Researcher: The target is a phage integrase central domain-containing protein from Pseudomonadota.

Target sequence: MRLQEQNKPKIPTLEASARLVYESLLPGWKNPKHGKQWITTLEQYAFPTIGAISIDTITPAHIASVLQPIWLTIPETASRVKQRLHAVMA

Starting antibody Fv, numbered sequentially along each chain: VH: EVQLVQSGAEVKKPGASVKVSCKASGYNFAIWRIHWVRQAPGQGLEWIGGILPAEGYTVYRRKFQGRVTMTADTSTSTVYMELSSLRSEDTAVYYCARSDSATGIYVWGQGTLVTVSS VL: DVQVTQSPSSLSASVGDRVTITCRSSQSIQRLAGRNPLSWYLHKPGKAPQLLIYEASNRASGVPDRFSGSGSGTDFTLTISSLQPEDFATYYCMQYYNDPYTFGQGTKVEIK

Predicted complex (target, then binder):
């Protein structure tokens, strides 16, 4: 049993990375309320499935698992989720 | 390190309101959700709701909808939970807490005892 | 809403005993890659709850290795391999699969 792995290599999760990106975008929005749905859309549609996965291990299959359930039914939301995940993964 | 420090104990009469504060430090307060959880005497833990401070976006458990209001002040890194129309069954220790999607709730405030008695 | 139910509601055990507490969710909470957003907490009167286990089986920092978690989908278990005097407390599971987050009703562990 090791406690040491808890302390050192910290690859951020998708959620942690997304929130850092969100933080960097906040000053650029004219009205902070315009940015509100940026992160809450990810909270609703992405984080439940892939939020806890380390960013460096996310695959196209993970992205597909987020988008496929909503692609045909709410395509505008799916497009926003895709765009925002692309921004986080960059 | 992440810390959540809550306001002190409150004694209230039925029908009144209470507002508990939770001051955060050690992380970017604005972009992480804060939750409120309570425990009444002899009862289990009960989730009340949560708030995302930057947006003021709130989610409340249905049983508290209409009586609870959560607000945030990003200039002081403080979240407030206000519970109105208090009843004796609202007597509880109220905790604020922070979560992430990996660990769930993992940092807790020290708790605030709210006593509702006539 | 996802509900979680613990068993037993209470138990008495001696120092050194193996203790097992179960948590059952009303629907599967298993995510992609086999992740299960279920946590276990230890709660003593007058103290804030303490995270023991997250994602069903991961021990939180500083938690002794006598605590372990297992399970997936709907059935989860917290095991204390050798109960110590400081382990008397109430234990809760919590699901964080979806809002609202929900706790089990608690399991009170009493030590003789």
């Amino acid at each position: 049993m090791r406690l040491q792995e808890q302390n050192k290599p910290k690859i951020p999760t998708l959620e942690a990375s997304a929130r850092l990106v969100y933080e960097s975008l906040l000053p650029g929005w004219k009205n902070p309320k315009h940015g509100k749905q940026w992160i809450t859309t990810l909270e609703q549609y992405a984080f439940p499935t892939i939020g806890a996965i380390s960013i460096d291990t996310i695959t196209p299959a993970h992205i597909a698992s987020v988008l496929q359930p909503i692609w045909l039914t709410i395509p505008e939301t799916a497009s926003r989720v895709k765009q925002r995940l692309h921004a986080v993964m960059a | 390190e992440v810390q959540l420090v809550q306001s002190g104990a409150e004694v209230k009469k039925p029908g009144a309101s209470v507002k508990v504060s939770c001051k955060a430090s050690g992380y970017n307060f604005a972009i992480w959700r804060i939750h409120w959880v309570r425990q009444a005497p002899g009862q289990g833990l009960e989730w009340i709701g949560g708030i995302l401070p930057a947006e003021g976006y709130t989610v409340y458990r249905r049983k508290f909808q209409g009586r609870v209001t959560m607000t945030a002040d990003t200039s002081t890194s403080t979240v407030y939970m206000e519970l109105s129309s208090l009843r004796s069954e609202d007597t509880a220790v109220y905790y604020c807490a922070r979560s992430d999607s990996a660990t769930g709730i993992y940092v807790w405030g020290q708790g605030t005892l709210v006593t509702v008695s006539s | 809403d996802v509900q979680v139910t613990q068993s037993p509601s209470s138990l008495s055990a001696s120092v050194g005993d193996r203790v097992t507490i179960t948590c059952r969710s009303s629907q599967s909470i298993q995510r992609l890659a086999g992740r299960n957003p279920l946590s276990w907490y230890l709660h003593k009167p007058g103290k804030a709850p303490q995270l023991l286990i997250y994602e069903a089986s991961n021990r939180a920092s500083g938690v002794p290795d006598r605590f372990s978690g297992s399970g997936s989908g709907t059935d989860f278990t917290l095991t204390i391999s050798s109960l110590q005097p400081e382990d008397f407390a109430t234990y809760y599971c919590m699901q964080y699969y979806n809002d609202p987050y929900t706790f089990g009703q608690g399991t009170k562990v009493e030590i003789k």

Modeller: Every structure and binding effect here is a computer prediction rather than a measurement.

Researcher: Can the light-chain R35V variant out-bind the starting design?

Modeller: No, it is predicted to fall short. This CDR-L1 position loses a long, charged side chain, but neither design docks reliably, so contacts offer no explanation.

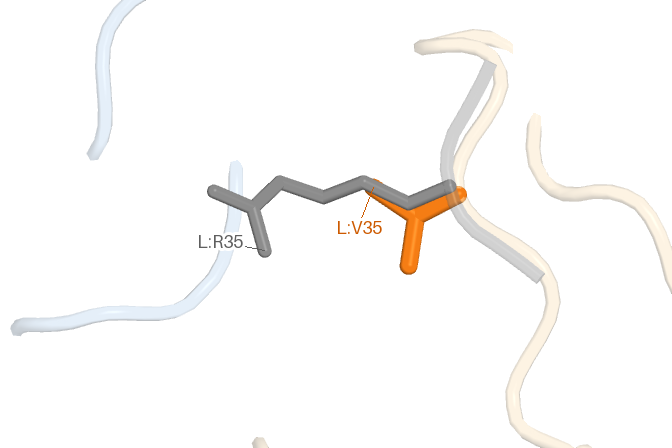
Light-chain R35V, with the old side chain gray and the new orange; target residues, blue in other close-ups, are too distant to appear. Dashes in these pictures mark polar contacts in a single prediction; the text follows the consensus of the predictions, so the two can differ.

Researcher: What is the impact of heavy-chain I31H on binding strength?

Modeller: Predicted strength decreases. A polar ring replaces an aliphatic side chain in CDR-H1, and the antibody's placement remains uncertain.

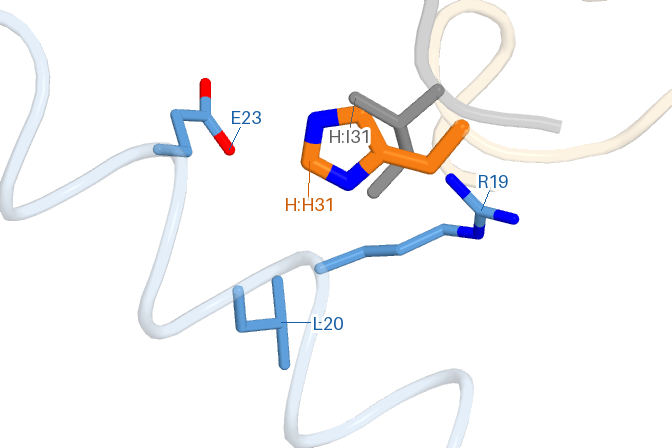
Heavy-chain I31H with target R19, L20 and E23, the old binder overlaid on the new pose.

Researcher: Does heavy-chain I31F bind less or more avidly than the starting design?

Modeller: Less avidly, by prediction. A hydrophobic ring also fails to improve on isoleucine, with no dependable structure to say why.

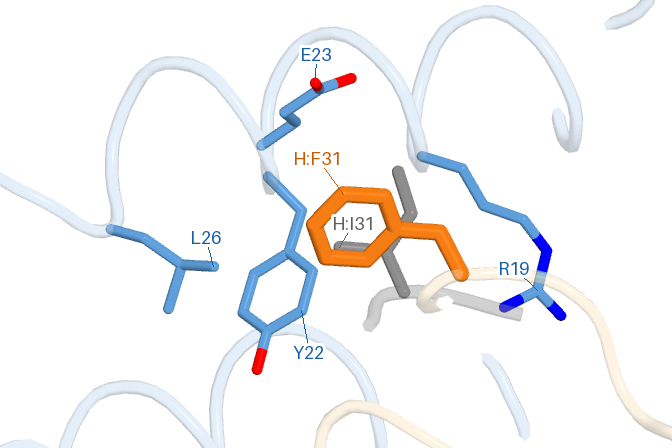
Heavy-chain I31F with target R19, Y22, E23 and L26.

Researcher: Does heavy-chain S101R strengthen the hold on the target?

Modeller: No, modelled binding gets weaker. Arginine adds length and positive charge to CDR-H3, but its contacts cannot be assigned. The starting design remains the incumbent.

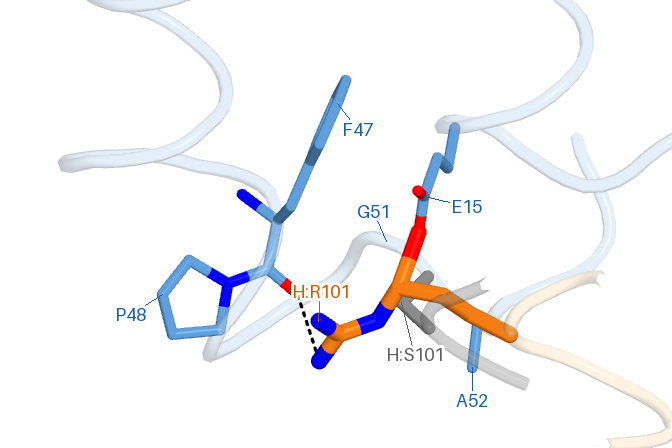
Heavy-chain S101R with target E15, F47 and P48.

Researcher: What's the verdict on heavy-chain A54M+S101F?

Modeller: Favorable: stronger predicted binding, and both mutations carry forward. A credible pose emerges, with heavy-chain M54 in CDR-H2 against target L26. Heavy-chain F101 rests on target E15, F47 and P48, with a backbone hydrogen bond to E15. Added hydrophobic surface plausibly helps, though neither mutation can be credited alone.

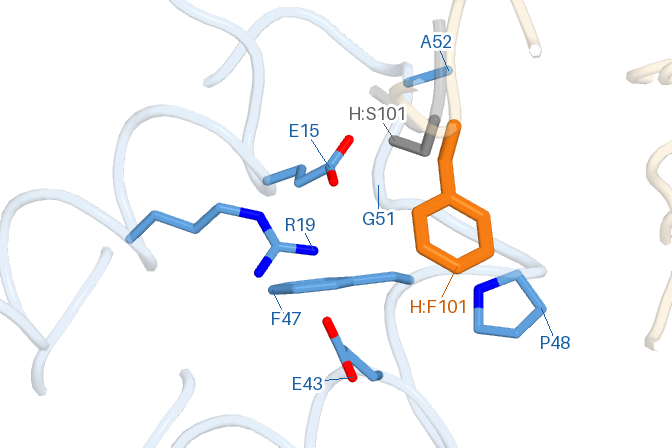
Heavy-chain S101F with target E15, F47 and P48.

Researcher: Is the effect of light-chain R31K on affinity positive, negative, or null?

Modeller: Strongly negative, as computed. This CDR-L1 arginine lies against target P48 and hydrogen-bonds to its backbone. Lysine keeps the charge, yet the pose becomes unreliable, suggesting that charge alone is insufficient.

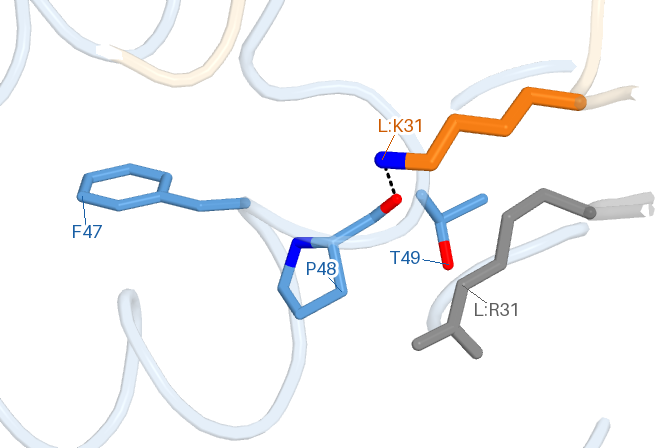
Light-chain R31K with target F47, P48 and T49.

Researcher: Can light-chain R31F out-bind the incumbent?

Modeller: No, it is predicted to fall far short. Phenylalanine offers bulk without arginine's hydrogen-bond donors, and the docking again becomes uncertain. Arginine stays.

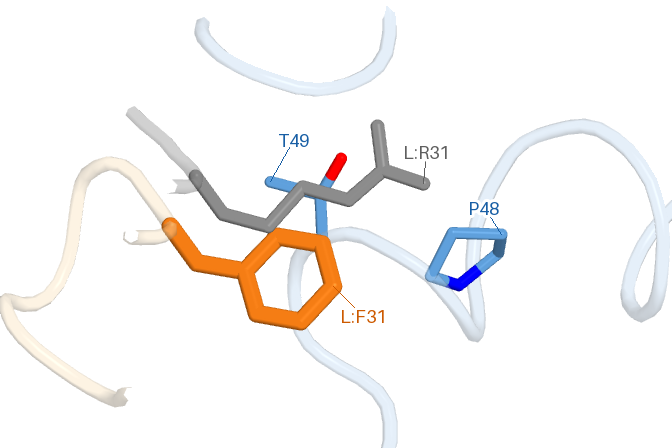
Light-chain R31F with target P48 and T49.

Researcher: How does heavy-chain Y57D affect binding strength?

Modeller: Predicted strength increases, making this the incumbent. The CDR-H2 tyrosine touches target T40, whereas aspartate sits near target E43, a like charge that hardly explains a gain. Heavy-chain R33 now contacts that glutamate, so the benefit may be indirect.

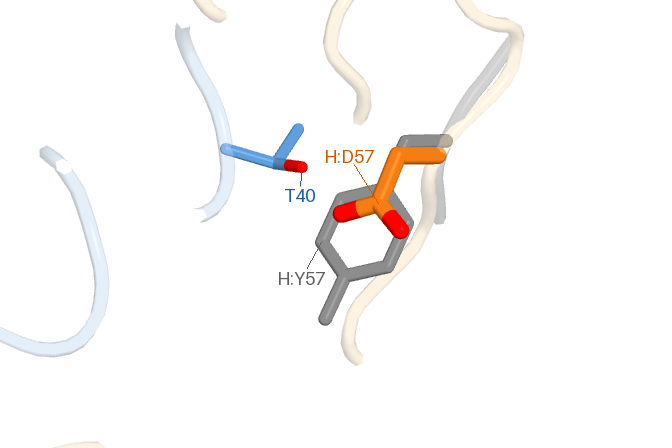
Heavy-chain Y57D with target T40.

Researcher: Does heavy-chain F101S + light-chain A33L bind less or more avidly?

Modeller: More avidly in the model, and both are kept. The restored serine retains the backbone hydrogen bond to target E15 and adds another, touching target F47 but no longer P48. In CDR-L1, alanine only grazes target I53 and H62, while leucine settles against T49, H62 and S65.

Elsewhere, the heavy chain gains contacts around target L20 and E23, and light-chain R31 loses its hydrogen bond to target P48. Either mutation could drive the improvement.

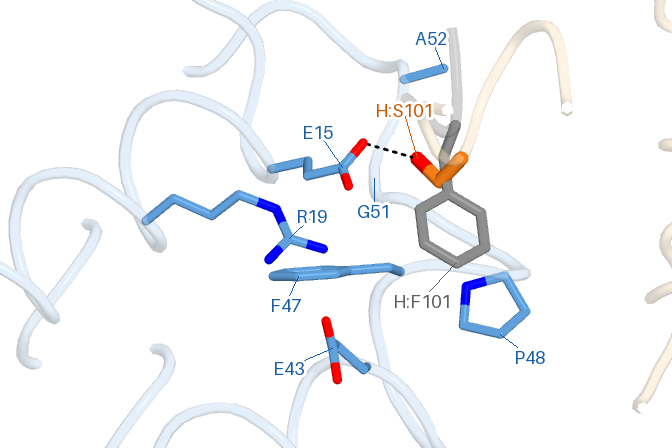
Heavy-chain F101S with target E15, F47 and P48.

Researcher: Does heavy-chain I31E+D100N strengthen the hold?

Modeller: No, predicted binding gets much weaker, and no trustworthy pose remains. Heavy-chain I31 nestles against target R19, L20 and E23, a spot that may suit glutamate poorly. Heavy-chain D100 in CDR-H3 lies near target E15, so neutralizing it looks helpful on charge alone. Their effects cannot be separated, and neither mutation is kept.

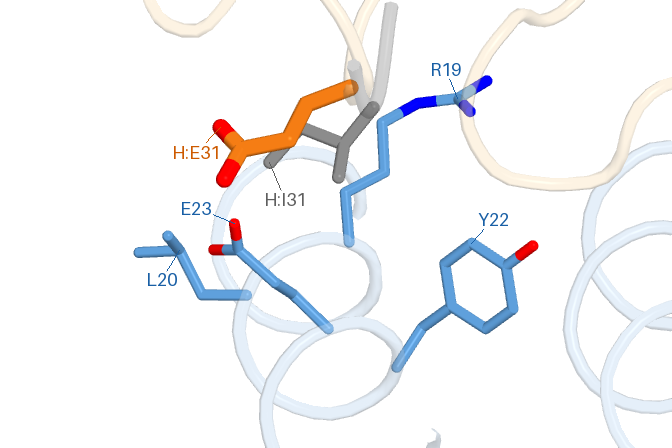
Heavy-chain I31E overlaid on the earlier pose, with target R19, L20, Y22 and E23.

Researcher: What's the verdict on light-chain L33W?

Modeller: Favorable: stronger computed binding, and a new incumbent. Tryptophan keeps leucine's contacts with target H62 and S65, reaches I53 and A61, and hydrogen-bonds to S65. The pose shifts, and light-chain L32 takes over the contact with target T49. A broad ring with a donor seems to suit this partly polar patch.

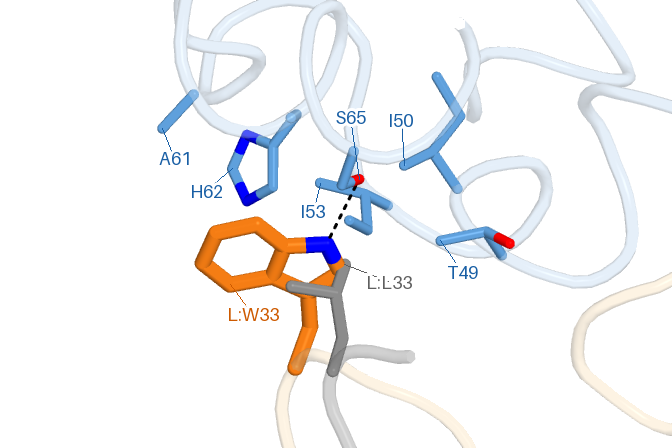
Light-chain L33W with target T49, I53, A61, H62 and S65.

Researcher: Is the effect of heavy-chain D100P positive, negative, or null?

Modeller: Sharply negative for predicted affinity. Proline removes the like charge beside target E15, but the antibody no longer docks convincingly. The aspartate may help shape CDR-H3, and it stays.

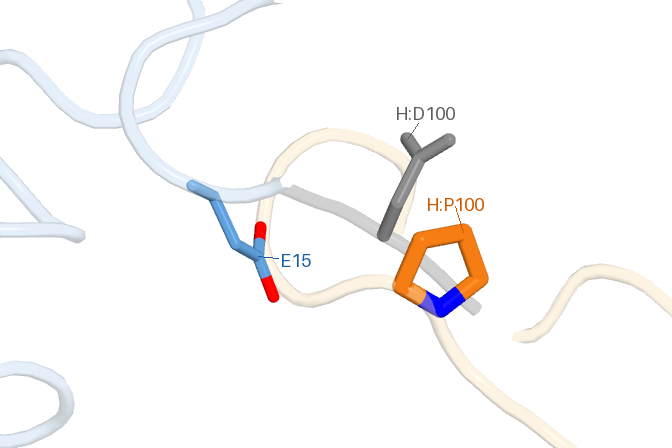
Heavy-chain D100P with target E15.

Researcher: Can heavy-chain E55V out-bind the incumbent?

Modeller: Yes, it is predicted to, and it carries forward. This CDR-H2 position trades packing and a hydrogen bond with target Y22 for contact with target K36, which heavy-chain D57 now also touches. Valine may fit the lysine's aliphatic stem well enough to offset contacts lost here and elsewhere.

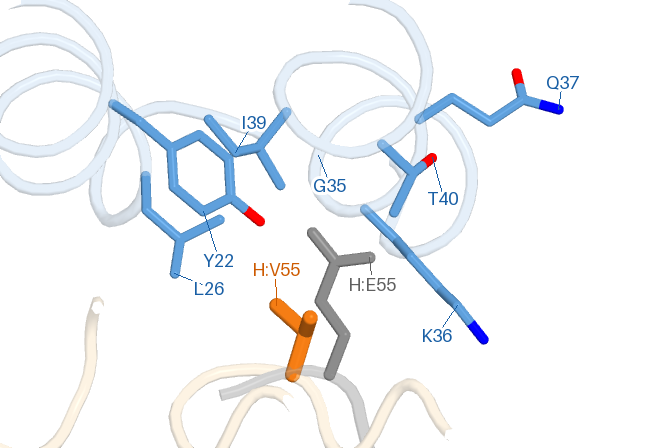
Heavy-chain E55V with target Y22, L26, K36 and I39.

Researcher: What does heavy-chain D100H do to binding strength?

Modeller: Computed strength decreases greatly. Histidine replaces an apparent repulsion from target E15 with packing and hydrogen bonds to target T13 and E15. Those contacts look better and do not explain the loss.

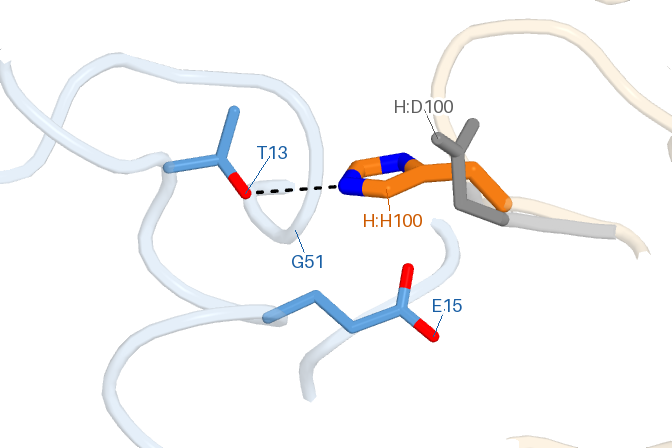
Heavy-chain D100H with target T13, E15 and G51.

Researcher: Does heavy-chain M54V bind less or more avidly?

Modeller: About equally avidly, by prediction, so the incumbent keeps methionine. Valine holds on to target L26 but gives up Y22 and E23, suggesting that methionine's extra reach is dispensable.

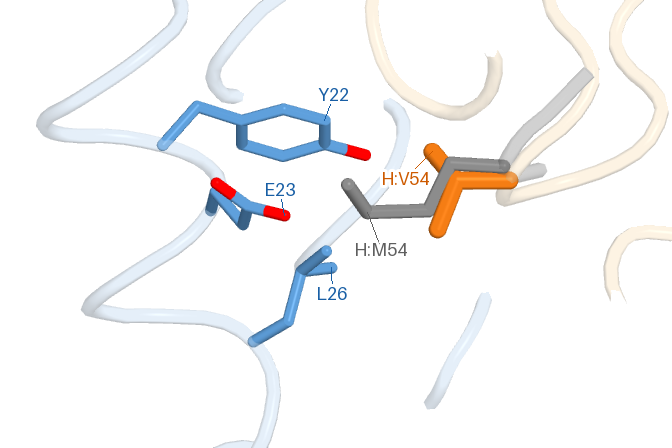
Heavy-chain M54V with target Y22, E23 and L26.

Researcher: Does light-chain R31I strengthen the hold?

Modeller: No, modelled binding weakens. Isoleucine keeps the contact with target P48 and adds T49, while heavy-chain R33 ends up near the similarly charged target R19. Arginine has already lost its hydrogen bond to target P48, so that bond cannot fully explain why it is preferred.

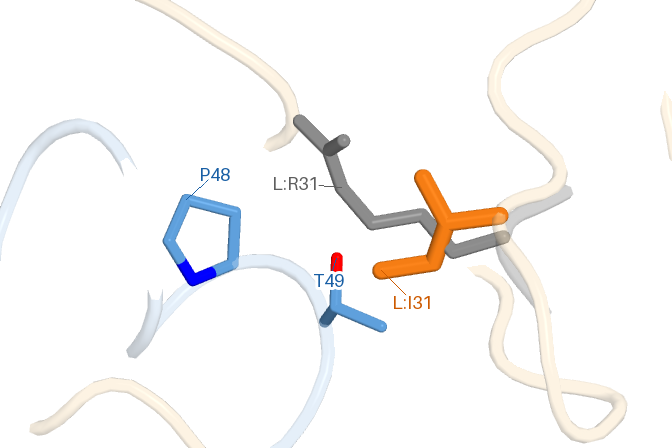
Light-chain R31I with target P48 and T49.

Researcher: What's the verdict on heavy-chain I31Y?

Modeller: Unfavorable: weaker predicted binding. The backbone hydrogen bond to target R19 survives, but packing moves from target R19, L20 and E23 to Y22, E23 and L26. Taken with histidine and phenylalanine, this suggests that rings fit here less well than isoleucine.

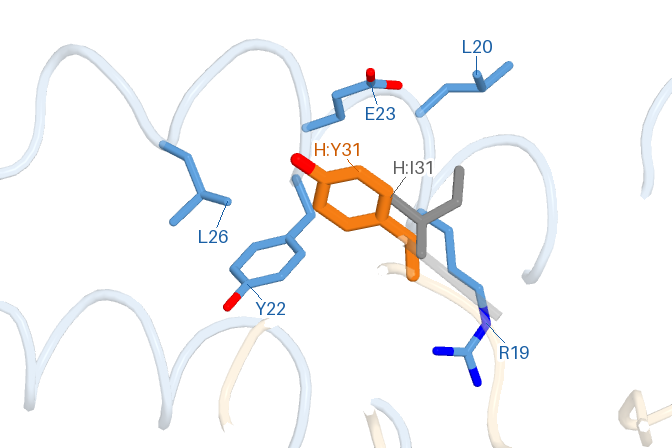
Heavy-chain I31Y with target R19, L20, Y22, E23 and L26.

Researcher: Which design is best overall?

Modeller: The one carrying heavy-chain A54M+E55V+Y57D and light-chain A33W. It has a confidently modelled interface and is predicted to bind far better than the start.

Its sequence: VH: EVQLVQSGAEVKKPGASVKVSCKASGYNFAIWRIHWVRQAPGQGLEWIGGILPMVGDTVYRRKFQGRVTMTADTSTSTVYMELSSLRSEDTAVYYCARSDSATGIYVWGQGTLVTVSS VL: DVQVTQSPSSLSASVGDRVTITCRSSQSIQRLWGRNPLSWYLHKPGKAPQLLIYEASNRASGVPDRFSGSGSGTDFTLTISSLQPEDFATYYCMQYYNDPYTFGQGTKVEIK

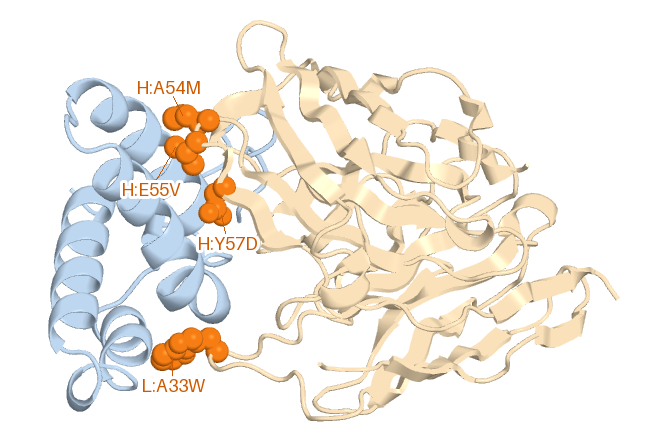
The whole final complex, with the target pale blue, the binder pale orange and side chains that differ from the start as orange spheres.

Researcher: What does this target want from a binder?

Modeller: The predictions favor aliphatic side chains against its helices: heavy-chain I31 at target R19 and L20, methionine or valine at heavy-chain 54 by target L26, and heavy-chain V55 at target K36. Tryptophans cover broader patches, with light-chain W33 on target I53, A61, H62 and S65, and heavy-chain W32, never varied, on target E15, A16 and R19.

Polar partners complete the site. Heavy-chain D57 and R33 form salt bridges with target K36 and E43, respectively. Hydrogen bonds link heavy-chain N28 to target E23, heavy-chain S101 to target E15, and light-chain R35 to the backbone of target P48.

The predictions argue against rings at heavy-chain 31 and against replacing light-chain R31, light-chain R35 or heavy-chain D100, even where a substitute adds contacts or removes an apparent charge clash.